# Substitutions in an antibody Fv modelled against excisionase

The target is an excisionase from Pseudomonadota: MSQILKYVLLKKHAEITGYSVGALEQKIDSGAWIEGIQWRKSPDGKRQINIEEYEKWVEGQPAAFSRKGKSSDANSNGRANE

The starting antibody Fv: VH: QVELVQSGAEVKKPGESLKISCKGSGYDFGKHAIGWVRQAPGKGLEWMGIISPRFSYTRYSPSFQGQVTISADKSISTAYLQWSSLKASDTAMYYCARARGQKKGNDFEYWGQGTLVTVSS VL: DIALTQPASVSGSPGQSITISCTGTSSDVLYGNYVSWYQQHPGKAPKLMIYEVNKRPSGVSNRFSGSKSGNTASLTISGLQAEDEADYYCSSYASGGNGRVFGGGTKLTVL

Predicted complex (target, then binder):
């Protein structure tokens, strides 16, 4: 059952999902992924990706992040309303 | 210098809507997450949620999910906290705070002065 | 949910050292977690004093130090001064992807 693992290293997540390591690092560095949500540090200082939060992020707004109306800007991605 | 300036104190009645603001200056507003923290009178700090203004990505504490809306307008470097229908229990001081930025975490290094919201009949 | 337990109050005299504790209620919360400390004077916004267990932001006195052992983090203030009288909050990652939490806060009184 995949529920045994909640976190995987950044490099392993890239391998599983097909993103490059650089693409994942850019999501972290740009703020597309927020520390304590899609990723965190383990005690050894390594970046860990939360598998459940990644899946929620994938199921959010399209990649273009269409800005539907002014009032929906905060939730235009759909990722945070859960 | 990094500065966060919040809108002024509010006195409201239950059932009214409210949107308070937090204007950032002295840095690239879009590149740093802004969080909101509640402090009820005489009580401790509560993490409410955070927004990445560049992507309009928002995440709430479970306790606040569905209770408030966090938003931002990059064009005026301003984040917002909004209620559609205030309750007396929303009476509190509300702080906005900017994360340290970079990969070092979302610890809040810069804080606004706070906005006191009083909700009473 | 993850909760952080702090003593409600601590006190000390000028020149003494005091320690404020922060303990996670879930078994591995602080063991594998980074901890920050905030100081709040009455009527003022909080100020970040310690991040990542033991690091000080620029401008924070070296009288403030942090440590963590097992599931308990500690803030130590040496050479206690009247201006240190304030409320102190620890903070760490929340469970799962739920951001962060604060401890309940500790009121430090300087006698």
């Amino acid at each position: 059952m995949s529920q045994i693992l909640k976190y995987v290293l950044l490099k392993k997540h890239a391998e599983i999902t097909g993103y490059s390591v650089g693409a994942l690092e850019q999501k972290i560095d740009s703020g597309a992924w927020i520390e304590g949500i899609q990723w965190r540090k383990s005690p050894d200082g390594k970046r860990q990706i939360n598998i459940e939060e990644y899946e929620k992020w994938v199921e959010g707004q399209p990649a273009a992040f269409s800005r539907k109306g002014k009032s929906s800007d905060a939730n235009s991605n759909g990722r945070a309303n859960e | 210098q990094v500065e966060l300036v919040q809108s002024g104190a509010e006195v409201k009645k239950p059932g009214e809507s409210l949107k308070i603001s937090c204007k950032g200056s002295g840095y690239d507003f879009g590149k740093h997450a802004i969080g909101w923290v509640r402090q009820a009178p005489g009580k401790g700090l509560e993490w409410m949620g955070i927004i990445s203004p560049r992507f309009s990505y928002t995440r709430y504490s479970p306790s606040f999910q569905g209770q408030v809306t966090i938003s931002a307008d990059k064009s005026i470097s301003t984040a917002y906290l909004q209620w559609s229908s205030l309750k007396a229990s929303d009476t509190a001081m509300y702080y906005c705070a900017r994360a340290r930025g970079q990969k070092k975490g979302n610890d809040f290094e810069y804080w606004g002065q706070g906005t006191l919201v009083t909700v009473s009949s | 949910d993850i909760a952080l337990t702090q003593p409600a109050s601590v006190s000390g005299s000028p020149g003494q050292s005091i320690t404020i504790s922060c303990t996670g209620t879930s078994s591995d919360v602080l063991y594998g977690n980074y901890v920050s400390w905030y100081q709040q004077h009455p009527g003022k916004a909080p100020k970040l004093m310690i991040y990542e267990v033991n690091k000080r932001p620029s401008g924070v006195s070296n009288r403030f130090s942090g440590s963590k052992s097992g599931n308990t983090a500690s803030l130590t203030i040496s050479g206690l001064q009247a201006e240190d009288e304030a409320d102190y909050y620890c903070s760490s990652y929340a469970s799962g992807g739920n951001g962060r939490v604060f401890g309940g806060g500790t009121k430090l009184t300087v006698l």

Numbering runs sequentially along each chain, without an antibody scheme. The site centres on the target loop from Gly31 to Gln38, with the acidic Asp29, Glu35 and Glu53 and the basic Arg40, Lys41 and Arg47 in or around it. Every structure and binding outcome here is computed, and nothing has been measured. Each variant is made from, and compared with, the best design so far, called the baseline.

## Heavy-chain p.Arg54Lys

Heavy-chain Arg54, in CDR-H2, only grazes target Ser30. With lysine there, the modelled interaction is essentially unchanged, and arginine stays. The lysine finds no steady partner, so this exchange of cations probably has little to gain or lose.

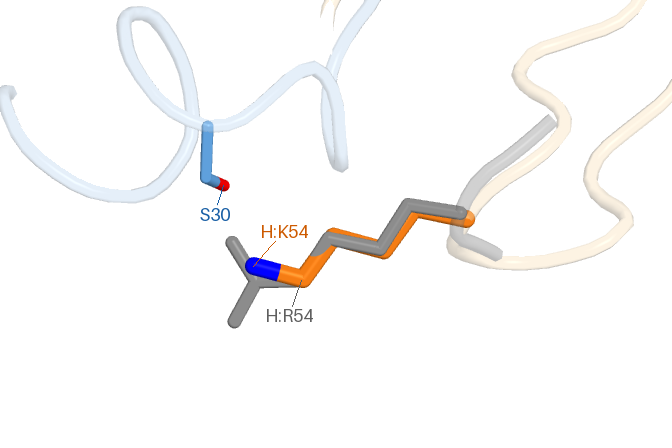
Heavy-chain p.Arg54Lys near target Ser30, with the old side chain gray, the new one orange and the target blue. Each close-up shows one of several predicted models, with close polar atoms joined by dashes; a bond that most other predictions lack is treated as absent in the text.

## Heavy-chain p.Lys103Asp

This substitution reverses the charge of a CDR-H3 lysine that lies against target Asp29 in a salt bridge. The variant outperforms the baseline in silico and replaces it.

The pose shifts, and Asp103 pairs with target Arg47 while its backbone hydrogen-bonds to target Glu35 and Lys41. Light-chain Tyr34 also gains a hydrogen bond to Glu35. These gains apparently outweigh placing an acid near Asp29.

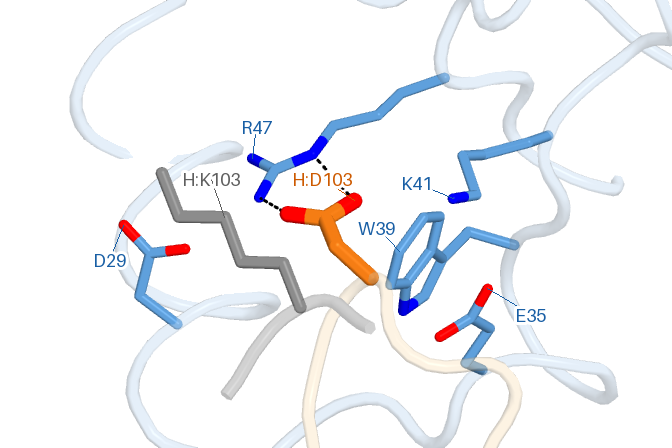
Heavy-chain p.Lys103Asp among target Asp29, Glu35, Lys41 and Arg47.

## Light-chain p.Tyr93Leu

In CDR-L3, Tyr93 rests on target Gly36 and hydrogen-bonds to the backbone of Glu35. Leucine makes the modelled interaction stronger and is carried forward.

In an adjusted pose, Leu93 lies against target Gly36 and Arg40. The hydroxyl seems dispensable, and a smaller aliphatic side chain may fit this surface better.

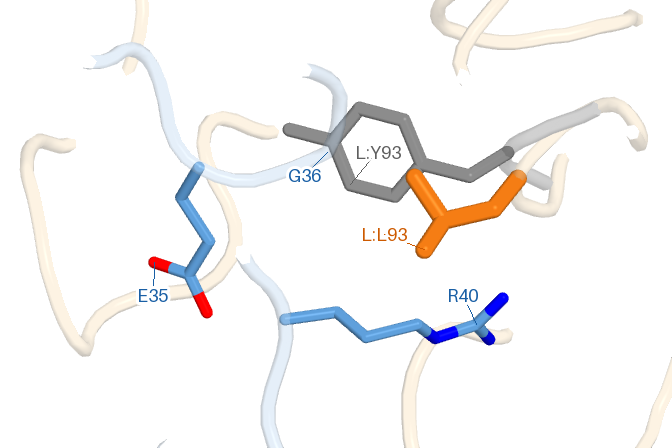
Light-chain p.Tyr93Leu beside target Glu35, Gly36 and Arg40.

## Heavy-chain p.Phe55Leu/p.Asp103Ile

Aliphatic residues replace both CDR-H2 Phe55, which covers target Ser30 to Ala32, and Asp103, the partner of target Arg47. The variant underperforms badly in silico and is dropped.

Its pose is too uncertain to read contacts from. Isoleucine cannot form the salt bridge, which is a plausible cost, but the two effects cannot be separated.

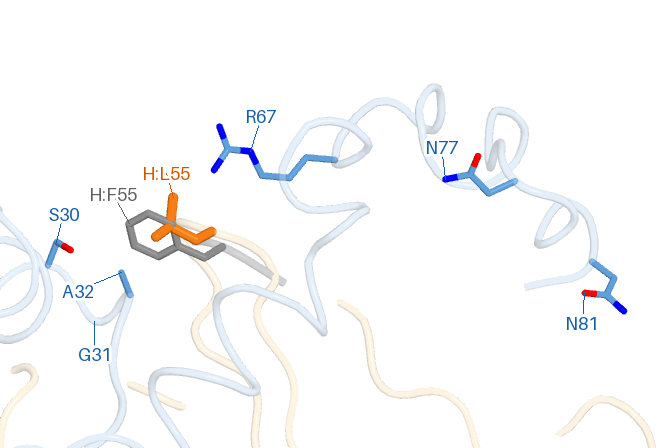
Heavy-chain p.Phe55Leu with target residues including Ser30, Gly31 and Ala32.

## Heavy-chain p.Asp103Leu

Here Asp103 alone changes, exchanging the carboxylate that meets target Arg47 for a hydrophobic group of similar shape. The modelled interaction gets weaker, so aspartate stays.

Leu103 settles against target Gly31, and neighbouring heavy-chain Gln102 loses hydrogen bonds to the target backbone as the pose moves. With both lysine and leucine faring worse than aspartate, the negative charge itself probably matters.

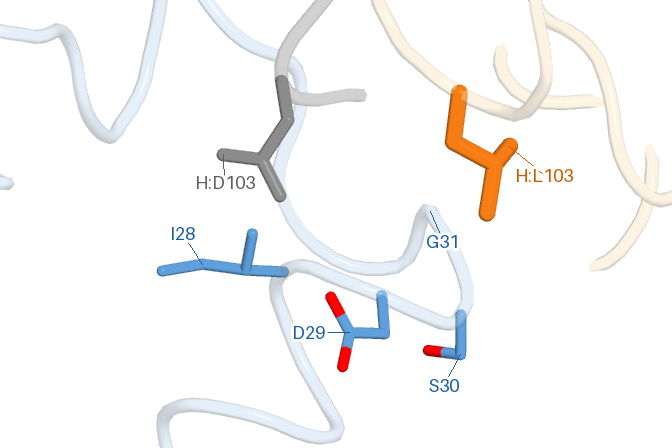
Heavy-chain p.Asp103Leu near target Ile28 to Gly31, with the old binder laid onto the new pose.

## Light-chain p.Glu52Lys

Glu52 of CDR-L2 forms a salt bridge with target Lys41 in the starting design, though it only brushes that residue in the baseline. Lysine here makes the modelled interaction much weaker and is not kept.

Two positive charges now sit close together, the pose shifts, and heavy-chain Asp103 loses its backbone bond to target Glu35. Repulsion is the likely cause: even a marginal contact can constrain charge.

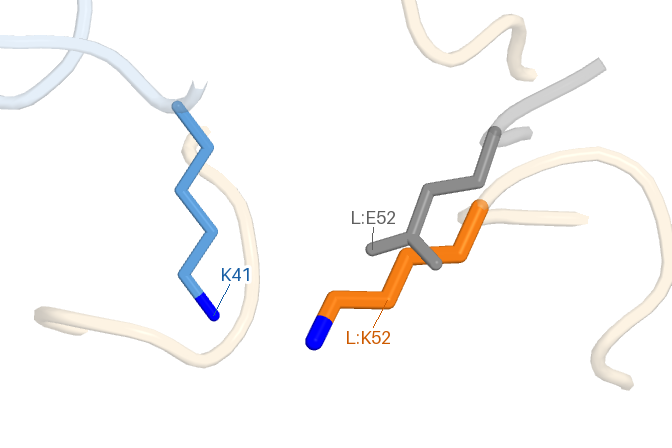
Light-chain p.Glu52Lys beside target Lys41.

## Light-chain p.Tyr34Phe

In CDR-L1, Tyr34 lies against target Glu35 and Arg40 and hydrogen-bonds to Glu35 and the Lys41 backbone. Phenylalanine removes only its hydroxyl. This variant underperforms in silico, and tyrosine is retained.

The ring still meets Arg40, but the hydrogen bonds vanish and some heavy-chain CDR-H2 packing is lost in the altered pose. The hydroxyl appears to help position the Fv.

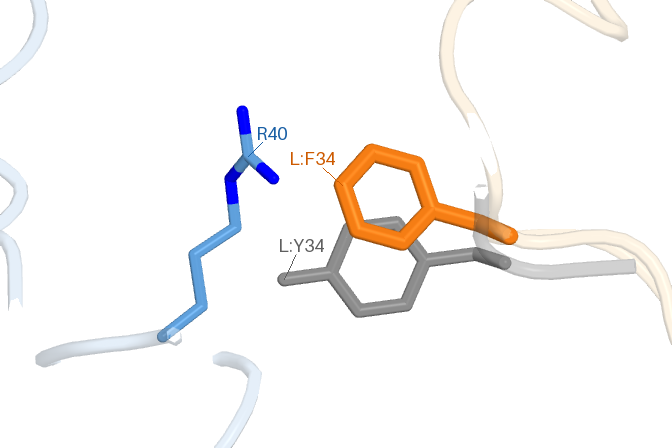
Light-chain p.Tyr34Phe beside target Arg40, with the old binder superposed on the new pose.

## Heavy-chain p.Asn106Arg

Arginine replaces CDR-H3 Asn106, which hydrogen-bonds to the backbone of target Glu35. The modelled interaction weakens, and the baseline stands.

Arg106 does form a salt bridge with Glu35, but it also approaches target Lys41, and the pose shifts at the expense of heavy-chain Gln102's bonds to the target backbone. The new ion pair probably cannot repay those costs.

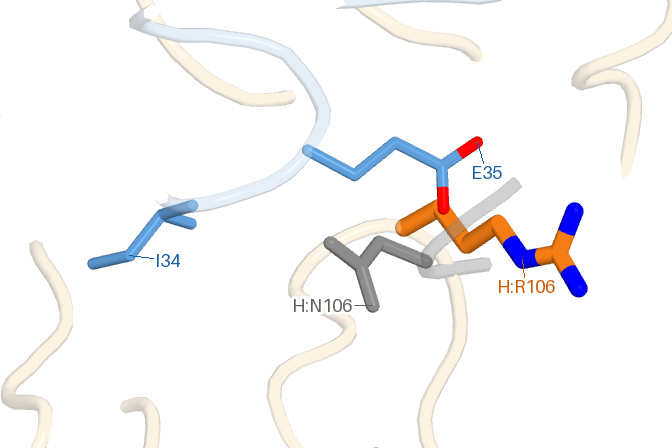
Heavy-chain p.Asn106Arg near target Ile34 and Glu35.

## Heavy-chain p.Phe55Asn

The Phe55 ring, lying across target Ser30, Gly31 and Ala32, gives way to a small amide. The modelled interaction gets stronger, making this the new baseline.

In the shifted pose, Asn55 touches Ala32 and hydrogen-bonds to its backbone, while its own backbone bonds to target Asn75. Heavy-chain Arg54 also comes to rest on Ala32. This loop's accessible backbone may suit a polar partner better than a ring.

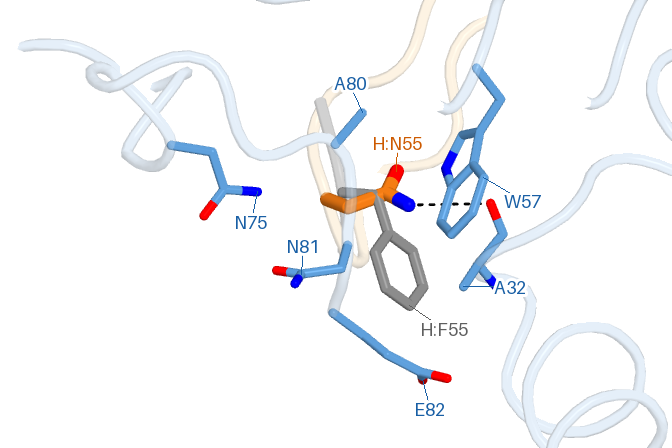
Heavy-chain p.Phe55Asn with target residues including Ala32, Trp57 and Asn75, the old binder laid onto the new pose.

## Heavy-chain p.Thr58Lys / light-chain p.Ala94Gly

Thr58 in CDR-H2 has no stable target contact, while Ala94 in CDR-L3 hydrogen-bonds through its backbone to target Arg40. With lysine and glycine in their respective places, the variant outperforms in silico, and both are carried forward.

Lys58 adds a backbone hydrogen bond to target Gln61, and Gly94 keeps the one to Arg40. The benefit may lie in main-chain positioning, though neither substitution can be credited alone.

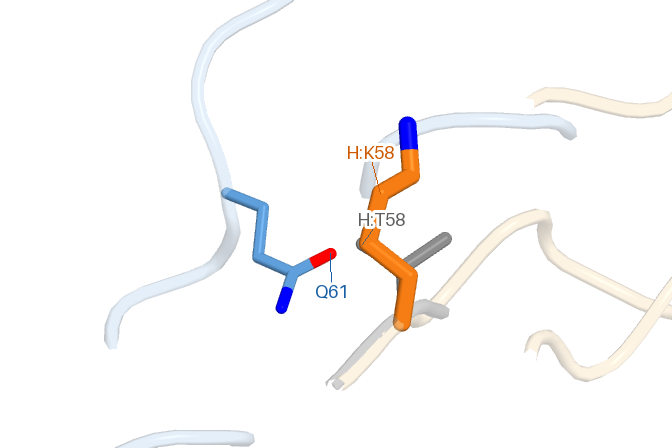
Heavy-chain p.Thr58Lys beside target Gln61.

## Heavy-chain p.Ile51Arg / light-chain p.Gly94Ala

Arginine replaces CDR-H2 Ile51, which scarcely reaches target Ile34, and light-chain Gly94, bonded to target Arg40, reverts to alanine. The modelled interaction becomes far weaker, and neither is kept.

Arg51 gains no real contact, Ala94 loses the Arg40 bond, and heavy-chain Asn55 and Lys58 lose theirs to target Ala32 and Gln61. Since earlier baselines tolerate alanine, arginine may be disturbing CDR-H2, but this pair cannot establish that.

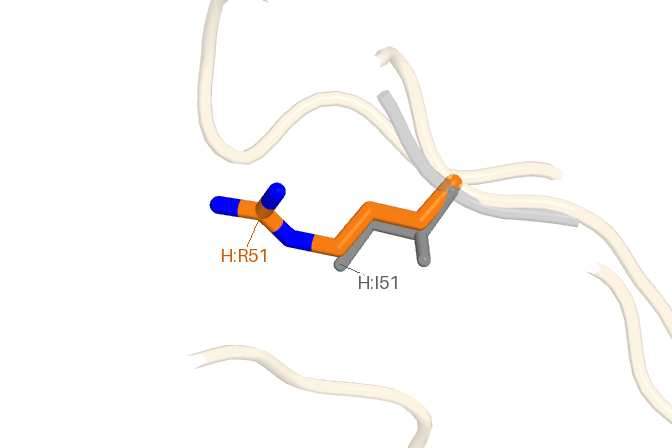
Heavy-chain p.Ile51Arg, with the old binder laid onto the new pose and no target residue close enough to draw.

## Heavy-chain p.Asp103Tyr / light-chain p.Gly99Thr

Heavy-chain Asp103 now touches target Trp39 as well as Glu35, Lys41 and Arg47, while CDR-L3 Gly99 just skims target Ile37. Changing them to tyrosine and threonine gives a variant that greatly underperforms in silico and is set aside.

Tyr103 spreads over target Asp29 to Gly31 and Ile34, and Thr99 has no steady partner. The Arg47 salt bridge and several CDR-H2 contacts disappear. This fits a preference for aspartate, although threonine may share the blame.

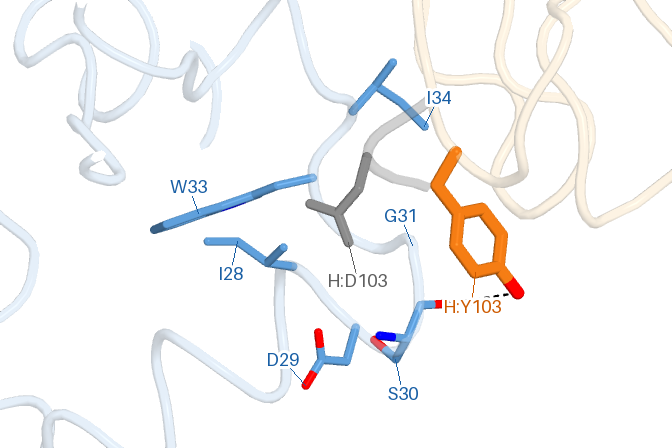
Heavy-chain p.Asp103Tyr near target Asp29, Ser30, Gly31 and Ile34, with the old binder superposed on the new pose.

## Heavy-chain p.Arg59Trp

Arg59 of CDR-H2 lies on target Ile37 and pairs with Glu53, close to the like-charged Lys56. Tryptophan weakens the modelled interaction sharply, so arginine remains.

The indole keeps the Ile37 contact but cannot replace the salt bridge, and the changed pose also breaks the one between light-chain Glu52 and target Lys41. Packing alone seems insufficient here.

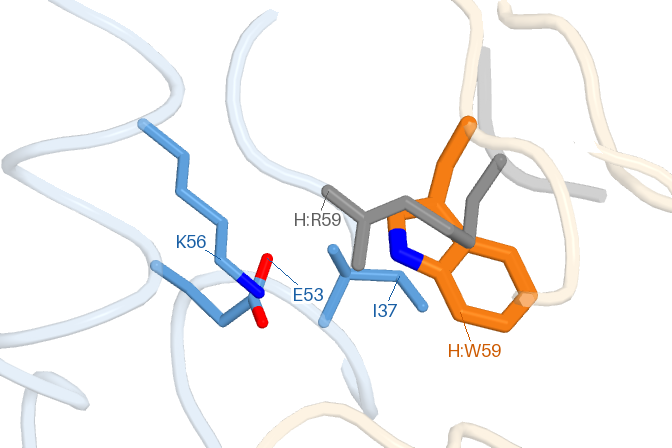
Heavy-chain p.Arg59Trp among target Ile37, Glu53 and Lys56.

## Heavy-chain p.Lys58His

Histidine replaces Lys58, whose backbone bonds to target Gln61. The variant performs about equally in silico, and lysine stays.

His58 preserves that bond and adds packing and a side-chain hydrogen bond to Gln61. The contacts do not explain why these additions bring no gain.

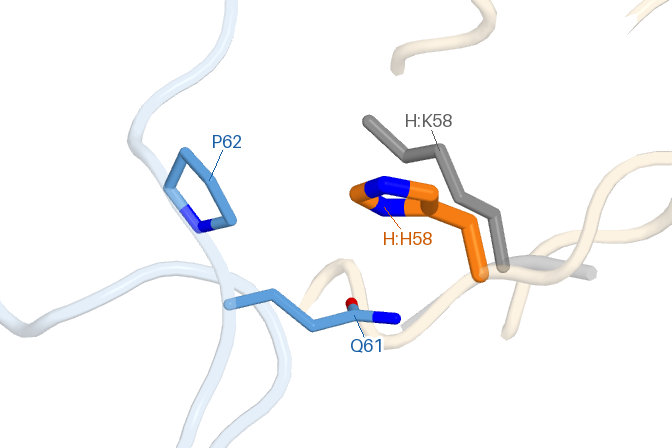
Heavy-chain p.Lys58His beside target Gln61 and Pro62.

## Heavy-chain p.Gln102His

In this baseline, CDR-H3 Gln102 makes only glancing contact with target Ile28, Asp29, Glu35 and Trp39. Histidine leaves the modelled interaction much the same and is not adopted. Its ring leans on Asp29 in a shifted pose, probably trading one modest contribution for another.

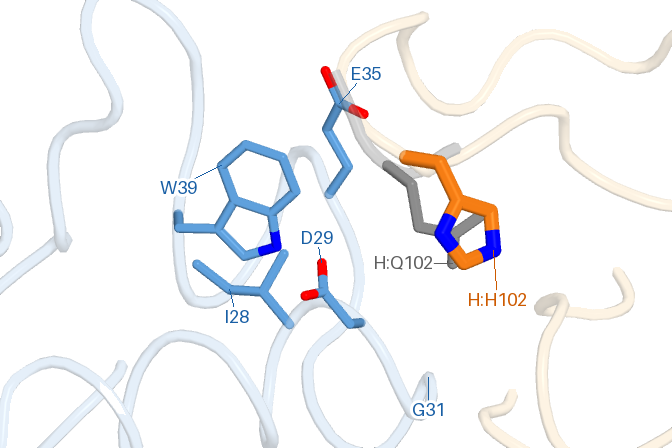
Heavy-chain p.Gln102His among target Ile28, Asp29, Glu35 and Trp39.

## The resulting design and what the target wants

The best design carries heavy-chain p.Phe55Asn/p.Thr58Lys/p.Lys103Asp and light-chain p.Tyr93Leu/p.Ala94Gly. It far outperforms the starting Fv in silico, with a confidently predicted interface.

Its sequence: VH: QVELVQSGAEVKKPGESLKISCKGSGYDFGKHAIGWVRQAPGKGLEWMGIISPRNSYKRYSPSFQGQVTISADKSISTAYLQWSSLKASDTAMYYCARARGQDKGNDFEYWGQGTLVTVSS VL: DIALTQPASVSGSPGQSITISCTGTSSDVLYGNYVSWYQQHPGKAPKLMIYEVNKRPSGVSNRFSGSKSGNTASLTISGLQAEDEADYYCSSLGSGGNGRVFGGGTKLTVL

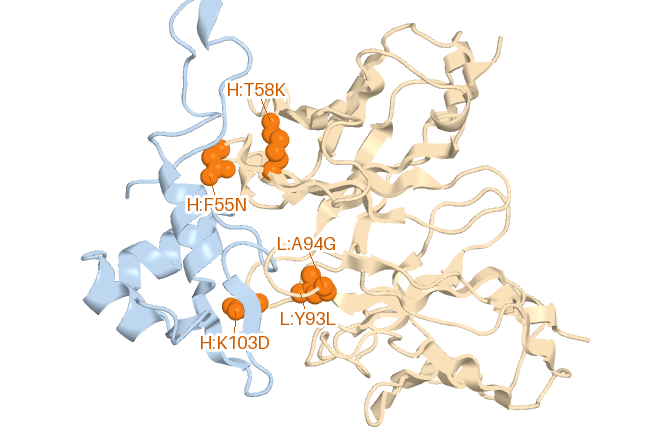
The whole final complex, with the target pale blue, the binder pale orange and side chains that differ from the start as orange spheres.

The predictions favor charges matched to their local partners: heavy-chain Asp103 for target Arg47, heavy-chain Arg59 for target Glu53, and light-chain Glu52 for target Lys41.

Along the central loop, they favor small polar side chains that reach the target backbone, namely heavy-chain Ser52, Asn55 and Asn106, with the light-chain Tyr34 hydroxyl holding target Glu35 and Lys41. Compact nonpolar groups supply packing: heavy-chain Ala33 and Ile50 on target Ile34, and light-chain Leu93 on target Gly36 and Arg40. Heavy-chain position 58, where lysine and histidine serve about equally, and light-chain Gly94 bond through their backbones.

The models argue against hydrophobic replacements for the salt bridges, positive charge near target Lys41, removal of the light-chain Tyr34 hydroxyl and, less certainly, arginine at heavy-chain position 51.